# A minibinder against a Xanthobacter PaaI family thioesterase

The binder covered a surface of the Xanthobacter PaaI family thioesterase where a helix, a strand and several loops presented a mix of hydrophobic and charged side chains. All structures and binding outcomes here were predicted by computer, not measured.

Target sequence: MAPQLPAPPNGYEPLFAGHLGFSGLTGPYFVRMGEGAPVLGFRVEERHLNPSGVCHGGALAAFADYLAVIVRHVAGATDFSTPTVTLSIDYLAPVPLGSWVELNGRLLRRTKSLLFGDGIMQVDGAVVTRVDAIFTLGRPRADLGFDIPPGVVSAV

Starting binder, 79 residues: GISRKLFYSIAKFVLSEEFGMSGKKSKKFIKYLFKNADVDLPDQDEVSEDDILKLFSNTKSKNAQEAKERILRMARAAQ

Structure prediction before any mutation:
């Protein structure tokens, strides 16, 4: 076995182009786009392990909080920050070193002020974790990336 | 290529999650790209990598070029 872990499965790309802050410490995380909701993934590495040699529940919790990315995208709520109100996690099976963990999520309901979602984490098709979450529809997000006003593009 | 629906999903995801563009502004920006590129896609159900390059051909900002590259990578991975 090679000392480095396998590349992400086909279809996955880094979730964020950068690795800033907490996600840089707990990831890296990946996303697979398709016709349905985005699917998130990460590879369990040695730094994620608990003393028993399986993925730490806290590492799974850090990943589970990214259910917000799925739920926000499906809801069309990208205009909002979506701070977590509740994150409830059931750890159903141990997750070994080297596992590719996939998070499939769904939007259950959008209200004026809240997003309700749930999801499951799977390894090789077997469910290992169940997640329920409530997010606020918080402040509108500031546009941080572009200064291109509609209708203005310089020709070269 | 990928379906037009999938292209919009990928583009909105990148612009919103990586570049902080609101969902409303990202939709307007994508419409702007189609309007101002020399690409005729009204009867086309698929978007090729070459189409994506053409859509961004009149963009010059560093952020737009970085978004283009991320969208291309995700589109490539998704097919």
């Amino acid at each position: 076995m090679a000392p480095q872990l396998p590349a992400p499965p086909n279809g996955y790309e880094p979730l964020f182009a950068g690795h800033l802050g907490f996600s840089g410490l707990t990831g890296p995380y990946f996303v697979r786009m398709g016709e349905g909701a985005p699917v998130l993934g990460f590879r369990v590495e040695e730094r994620h392990l608990n003393p028993s040699g399986v993925c730490h529940g806290g590492a799974l919790a850090a990943f589970a909080d990214y259910l917000a990315v799925i739920v926000r995208h499906v809801a069309g709520a990208t205009d909002f920050s979506t701070p977590t109100v509740t994150l409830s996690i059931d750890y159903l099976a141990p997750v070994p070193l080297g596992s590719w963990v996939e998070l499939n999520g769904r939007l259950l309901r959008r209200t004026k002020s809240l997003l309700f979602g749930d999801g499951i984490m799977q390894v090789d098709g077997a469910v290992v974790t169940r997640v329920d979450a409530i997010f606020t529809l918080g402040r509108p997000r500031a546009d941080l990336g572009f200064d291109i006003p509609p209708g203005v593009v310089s020709a070269v | 290529g990928i379906s037009r629906k999938l292209f919009y999903s990928i583009a909105k995801f990148v612009l919103s999650e990586e570049f902080g563009m609101s969902g409303k502004k990202s939709k307007k920006f994508i419409k702007y790209l189609f309007k101002n590129a020399d690409v005729d896609l009204p009867d086309q159900d698929e978007v090729s990598e070459d189409d994506i390059l053409k859509l961004f051909s009149n963009t010059k900002s560093k952020n737009a070029q970085e978004a283009k590259e991320r969208i291309l990578r995700m589109a490539r991975a998704a097919q």

Each mutant was made from, and compared with, the best design so far, called the parent sequence. Residues belong to the binder unless marked as the target's.

## Helices 1 and 2

In p.Tyr32Lys/p.Ser61Arg, the replaced helix 2 tyrosine had rested on target Gly151 and Val152, and the loop serine had grazed target Phe146. With these changes applied, predicted binding was greatly reduced. No reliable bound arrangement emerged. Lysine may have covered the nonpolar patch poorly, though either change could have contributed.

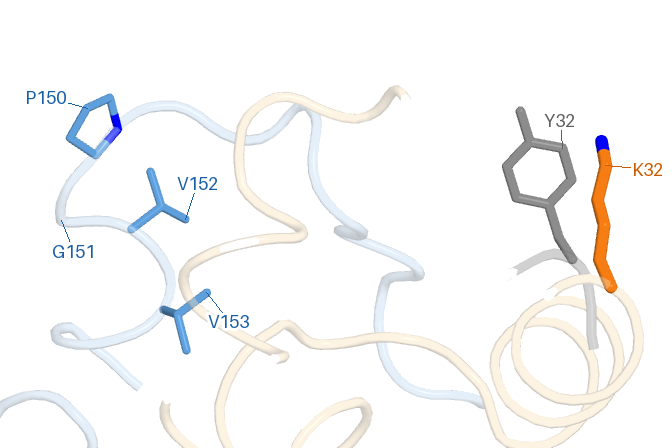
Close-up of p.Tyr32Lys, with the old side chain gray, the new one orange, and target Pro150, Gly151, Val152 and Val153 blue. Only one of the repeated predictions is pictured each time, with dashes for its possible hydrogen bonds; the text counts only contacts that most of the models share.

The mutant p.Tyr8Lys/p.Lys12His/p.Ser26Ala/p.Thr59Gln altered positions without steady target contacts, two in helix 1, one in helix 2 and one in a loop. Modelled binding was improved, and this became the parent sequence. His12 packed against and hydrogen-bonded to target Thr78. The backbones of Gly20, Gly23 and Lys24 gained hydrogen bonds to target Leu144, Thr78 and Asp79, respectively, while Glu17 lost its salt bridge to target Arg141. Closer seating against these loops may have helped, but no single change could be credited.

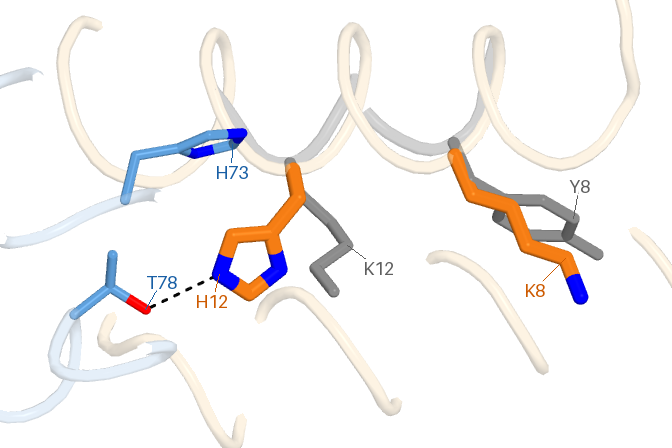
The changes p.Lys12His/p.Tyr8Lys, with target His73 and Thr78.

Before p.Phe13Met/p.Glu18Lys/p.Lys28Ile/p.Arg73Val, Phe13 of helix 1 had nestled among target Leu15, Val31, Met33, Val69 and His73. Glu18 had brushed target Pro14, Lys28 had no steady partner, and Arg73 of helix 4 had paired with target Glu13. In short, the prediction was much worse. Met13 reached target Pro38 but missed target Leu15 and Val31, Val73 lacked the salt bridge, and Ile28 met target Val156. Poorer filling of the hydrophobic site was one plausible cause.

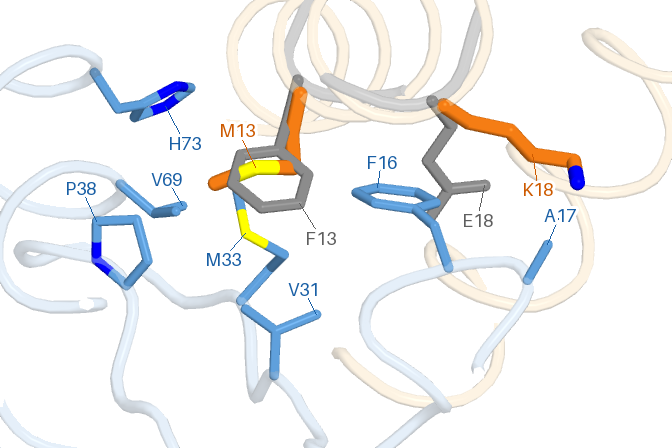
The changes p.Phe13Met/p.Glu18Lys, with target Ala17, Met33, Val69 and His73.

The mutant p.Ser9Lys/p.Ser16Thr replaced two helix 1 serines. Ser9 had hydrogen-bonded to target His73, while Ser16 had touched target Thr78 and bonded through its backbone to target Arg141. Predicted affinity rose, and both changes were carried forward. Lys9 lay on target Met33 and hydrogen-bonded to the backbone of target Gly34, Glu35 and Gly36. Thr16 kept the backbone bond, and Glu17 now engaged target His73. Lysine's long stem and amino tip probably suited that loop, although its effect was not isolated.

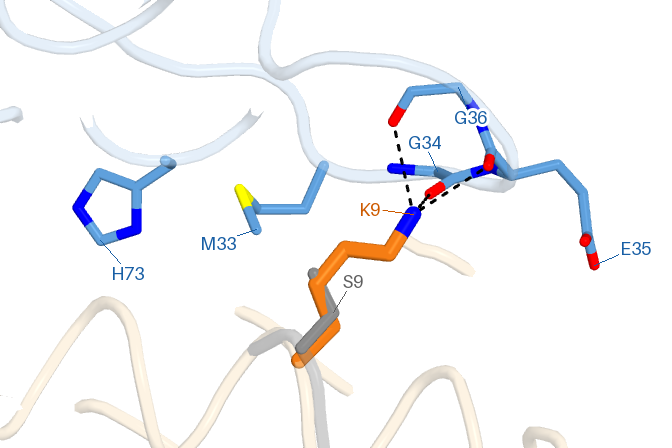
The change p.Ser9Lys, with target Met33 to Gly36 and His73.

In p.Phe13Glu/p.Glu17Met/p.Lys31Leu/p.Tyr32Ile, the original Phe13 had filled its hydrophobic site, and Glu17 had contacted target Val69, Arg72 and His73. Tyr32 had touched target Val152, and Lys31 nothing steadily. Computed affinity was greatly diminished, and the binder could not be placed with confidence. Burying a charge at position 13 and losing the salt bridge to target Arg72 were both likely costs.

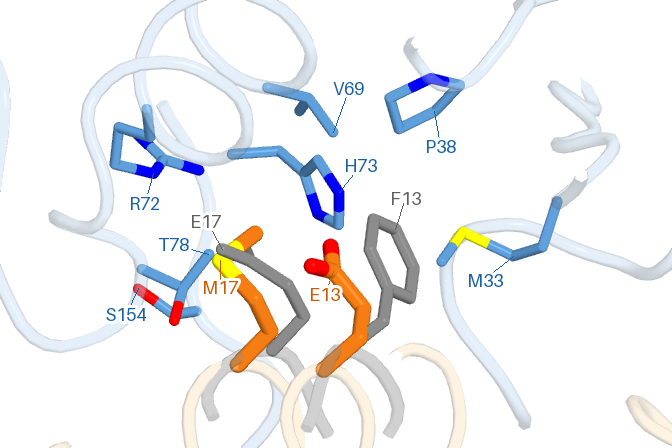
The changes p.Phe13Glu/p.Glu17Met, with target Met33, Val69, Arg72 and His73.

The mutant p.Phe13Thr/p.Gly23Thr/p.Lys28Phe/p.Ala77Leu changed the same phenylalanine and the unengaged Lys28. Gly23 of helix 2 had made backbone bonds to target Thr78 and Asp79, and Ala77 had sat against target Gly11 and Glu13. With these in place, the binder was expected to bind far worse. It found no dependable position. Threonine was perhaps too small at position 13 or too bulky at 23.

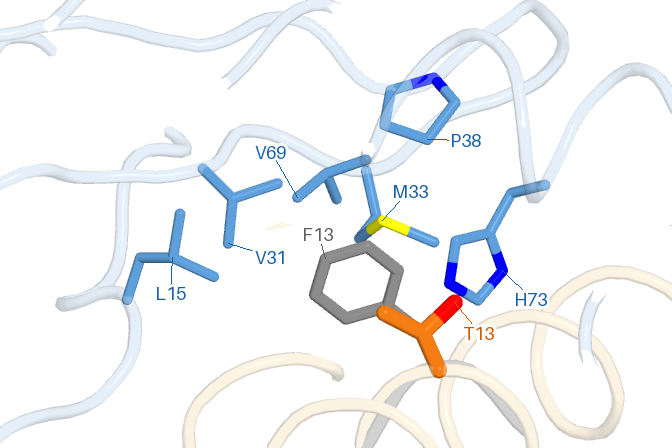
The change p.Phe13Thr laid onto the earlier design's pose, with target Leu15, Val31, Met33 and Val69.

## Around target Phe146

Before p.Thr16Ser/p.Asn63Lys, the Thr16 backbone had bonded to target Arg141, and Asn63 of helix 4 had leaned on target Phe146. With the pair applied, predicted binding was roughly maintained, and the parent sequence stayed. Both contacts survived, and Lys25 gained hydrogen bonds to the backbone of target Gly145 and Phe146. The threonine methyl thus seemed dispensable, pointing to Lys9 as the likelier source of the earlier gain.

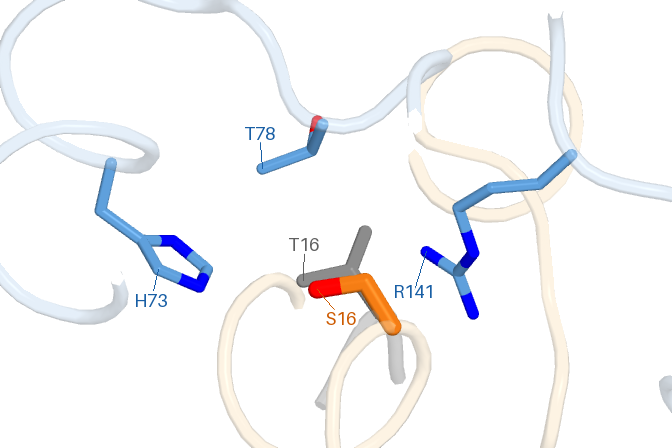
The change p.Thr16Ser, with target His73, Thr78 and Arg141.

In p.Phe29Tyr/p.Val39Glu, the helix 2 phenylalanine had packed against target Phe146, and the loop valine had made no steady contact. Modelled binding was essentially preserved, and neither change was kept. Tyr29 still met target Phe146 and also reached target Ile148, suggesting that either aromatic ring could serve.

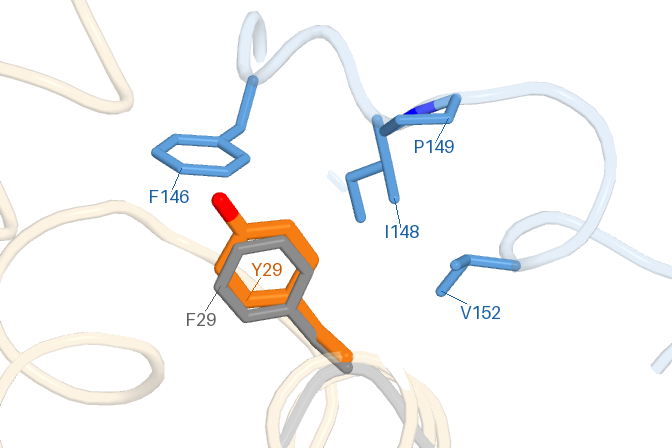
The change p.Phe29Tyr, with target Phe146, Ile148, Pro149 and Val152.

## Helix 1 and its neighbours

The mutant p.Glu17Tyr/p.Glu18Trp replaced adjacent glutamates. Glu17 had paired with target Arg72 and hydrogen-bonded to target His73, while Glu18 had skimmed target Pro14 and Phe16. Put briefly, predicted binding was far worse. Tyr17 touched target Val69 and Val153, and Trp18 spread over target Pro14 to Ala17. That packing apparently could not replace the lost polar contacts, which included the bond from His12 to target Thr78.

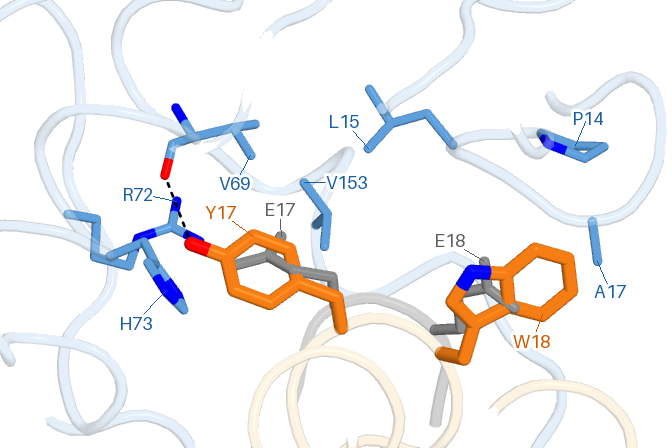
The changes p.Glu17Tyr/p.Glu18Trp, with target Pro14, Val69, Arg72 and His73.

Before p.His12Phe/p.Tyr32Trp, His12 had hydrogen-bonded to target Thr78, and Tyr32 had covered target Val152. Computed affinity fell steeply. Phe12 packed against target His73 and Thr78 without a hydrogen bond, Trp32 shifted to target Ile148, and Met21 and Gly23 each lost a backbone bond. Either new ring may have unseated the binder from the target's loops.

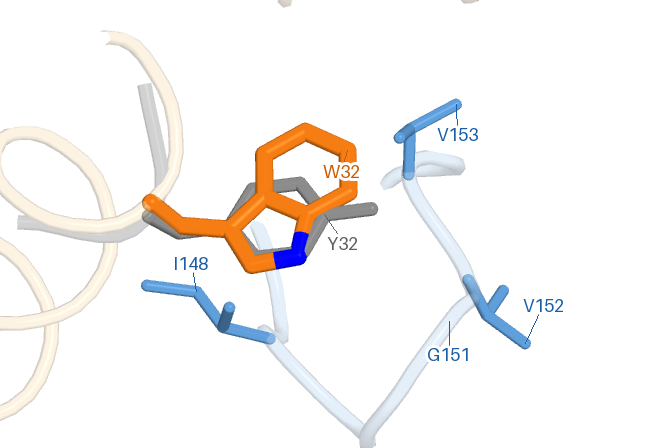
The change p.Tyr32Trp, with target Ile148, Gly151, Val152 and Val153.

In p.Ile10Phe/p.Gly23Ser/p.Lys28Leu/p.Ala67Asp, the former Ile10 had touched target Met33, Gly23 had bonded to target Thr78 and Asp79, and Ala67 had met target Phe146. Lys28 had been free. Predicted affinity was sharply diminished, with no convincing complex. A carboxylate beside the target's aromatic ring, or crowding at positions 10 and 23, could have been responsible.

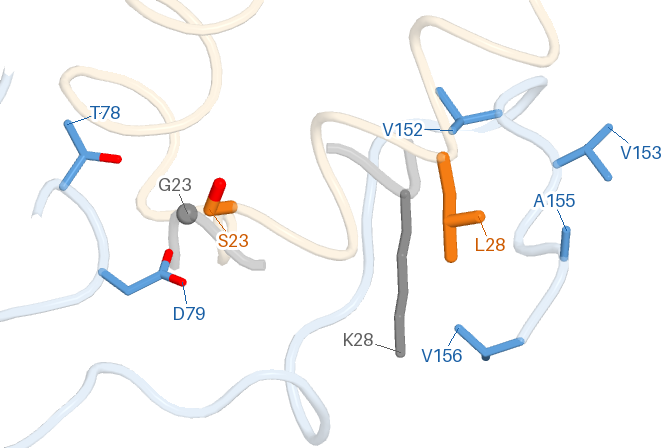
The changes p.Gly23Ser/p.Lys28Leu, with target Thr78, Asp79, Val152 and Val156.

## Helix 4 and the target loops

The mutant p.Phe29Ile/p.Arg70Leu replaced Phe29, which had rested on target Phe146, and Arg70, which had bonded to target Glu13 and the backbone of target Pro14. With these in place, the binder was predicted to bind worse. Neither new residue held a steady contact, probably because isoleucine lacked the ring's reach and leucine the arginine's polar tip.

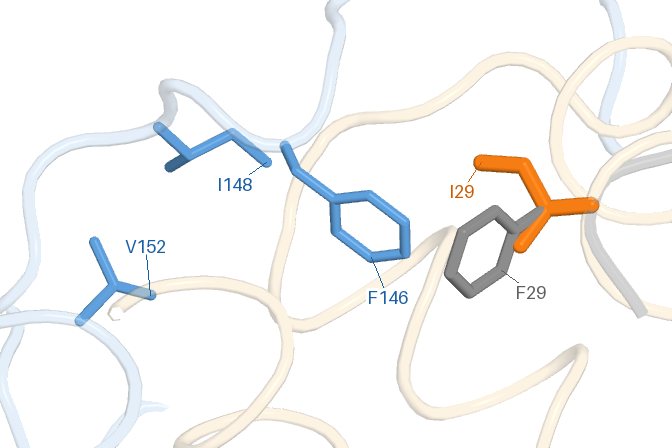
The change p.Phe29Ile, with target Phe146, Ile148 and Val152.

Before p.Ala64Ile/p.Arg73Ala, Ala64 had scarcely reached target Phe146, and Arg73 had formed a salt bridge with target Glu13. With both applied, computed binding was about maintained, and the parent sequence stood. Ile64 packed against target Phe146, while Ala73 only grazed target Glu13. Either the bridge mattered little with Arg70 present, or the new packing offset its loss.

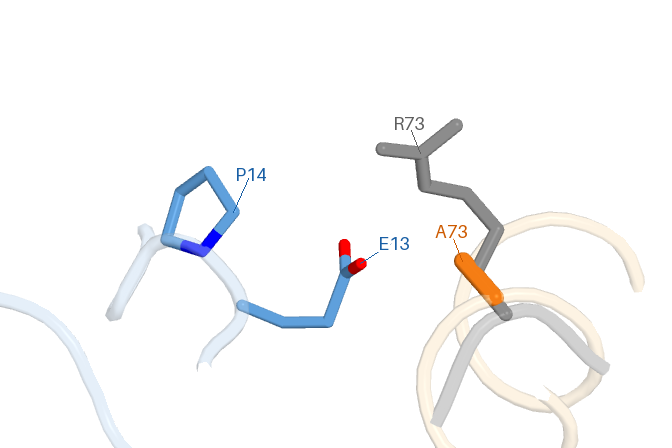
The change p.Arg73Ala, with target Glu13 and Pro14.

## The centre of the interface and its rim

In p.Ile10Lys/p.Phe13Tyr/p.Glu18Asn/p.Lys24Arg, the old Ile10 and Phe13 had shared the hydrophobic site around target Met33. Glu18 had made only glancing contacts, and the Lys24 backbone had bonded to target Asp79. Modelled binding was severely impaired. Lys10 hydrogen-bonded to the backbone of target Met33, Tyr13 and Asn18 to that of target Leu15, and Arg24 paired with target Asp79. Position 13, however, lost packing against target Leu15, Pro38 and Val69, so polar bonds seemed a poor trade for hydrophobic fit.

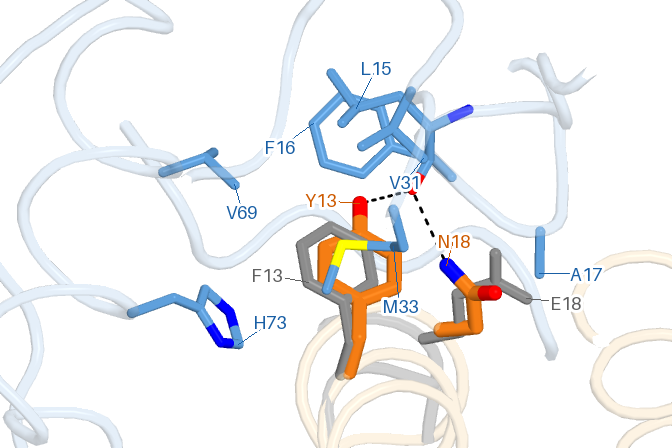
The changes p.Phe13Tyr/p.Glu18Asn, with target Leu15, Ala17, Val31 and Met33.

The mutant p.Glu17Asp/p.Ser61Arg shortened the glutamate lying against target Val69, Arg72 and His73 and replaced a serine with no steady contact. In a word, the prediction was worse. Asp17 kept the polar bonds but lost target Val69, Arg61 paired with target Asp147, and Met21 lost its backbone bond to target Arg141. Length may have mattered at position 17, though Arg61 could not be cleared.

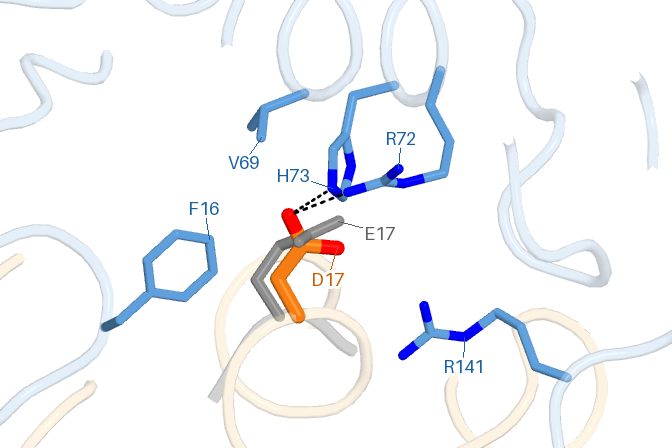
The change p.Glu17Asp, with target Val69, Arg72 and His73.

Before p.Glu18Lys/p.Lys28Trp, Glu18 had lightly touched target Pro14 and Phe16, and Lys28 had lacked a partner. Predicted affinity fell a long way. Lys18 brushed target Phe16, Trp28 settled on target Val152, and Phe29 came away from target Phe146. These modest shifts did not explain so large a drop.

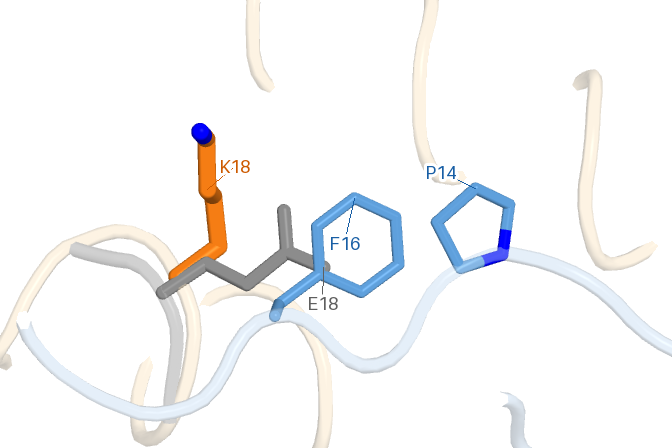
The change p.Glu18Lys, with target Pro14 and Phe16.

The mutant p.Phe13Gly/p.Glu17Arg/p.Phe19Trp/p.Arg70Val replaced residues that had engaged, respectively, the hydrophobic site and target Arg72, Phe146 and Glu13. Computed affinity was heavily diminished, and no trustworthy placement resulted. Glycine presumably left the site empty, while Arg17 would have faced a like charge.

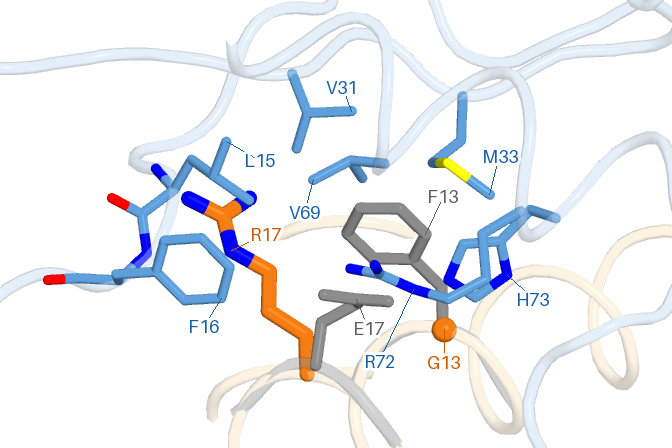
The changes p.Phe13Gly/p.Glu17Arg laid onto the earlier design's pose, with target Met33, Val69, Arg72 and His73.

## The whole interface

The best design carried p.Tyr8Lys/p.Ser9Lys/p.Lys12His/p.Ser16Thr/p.Ser26Ala/p.Thr59Gln and was predicted to bind far better than the start, with a confidently modelled interface.

Final sequence: GISRKLFKKIAHFVLTEEFGMSGKKAKKFIKYLFKNADVDLPDQDEVSEDDILKLFSNQKSKNAQEAKERILRMARAAQ

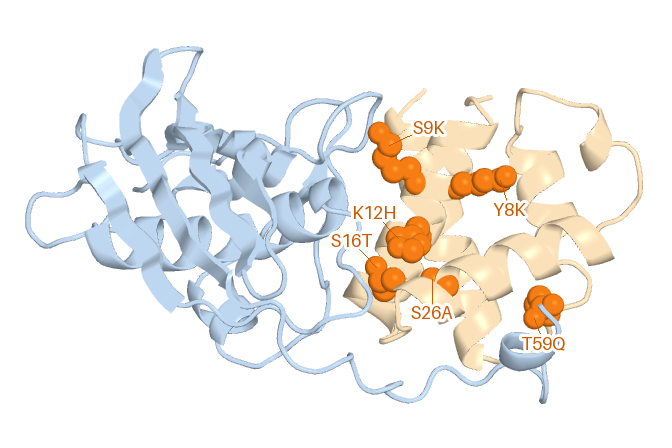
The final complex, with the target pale blue, the binder pale orange and side chains that differ from the start as orange spheres.

Because changes came in groups, preferences at single positions remained inferences. In helix 1, the predictions favored hydrophobic Ile10 and Phe13 around target Met33, lysine at 9 for the adjoining loop, histidine at 12 for target Thr78, and glutamate at 17 for target Arg72 and His73. Elsewhere they favored glycine at 23, Phe19 and a small Ala67 against target Phe146, phenylalanine or tyrosine at 29, tyrosine at 32, and arginine at 70 opposite target Glu13. Positions 16, 39, 63, 64 and 73 tolerated the alternatives tried. The predictions disfavored mutants that shrank Phe13, put polar groups into hydrophobic contacts, shortened or removed the acid at 17, or traded polar bonds for bulky rings.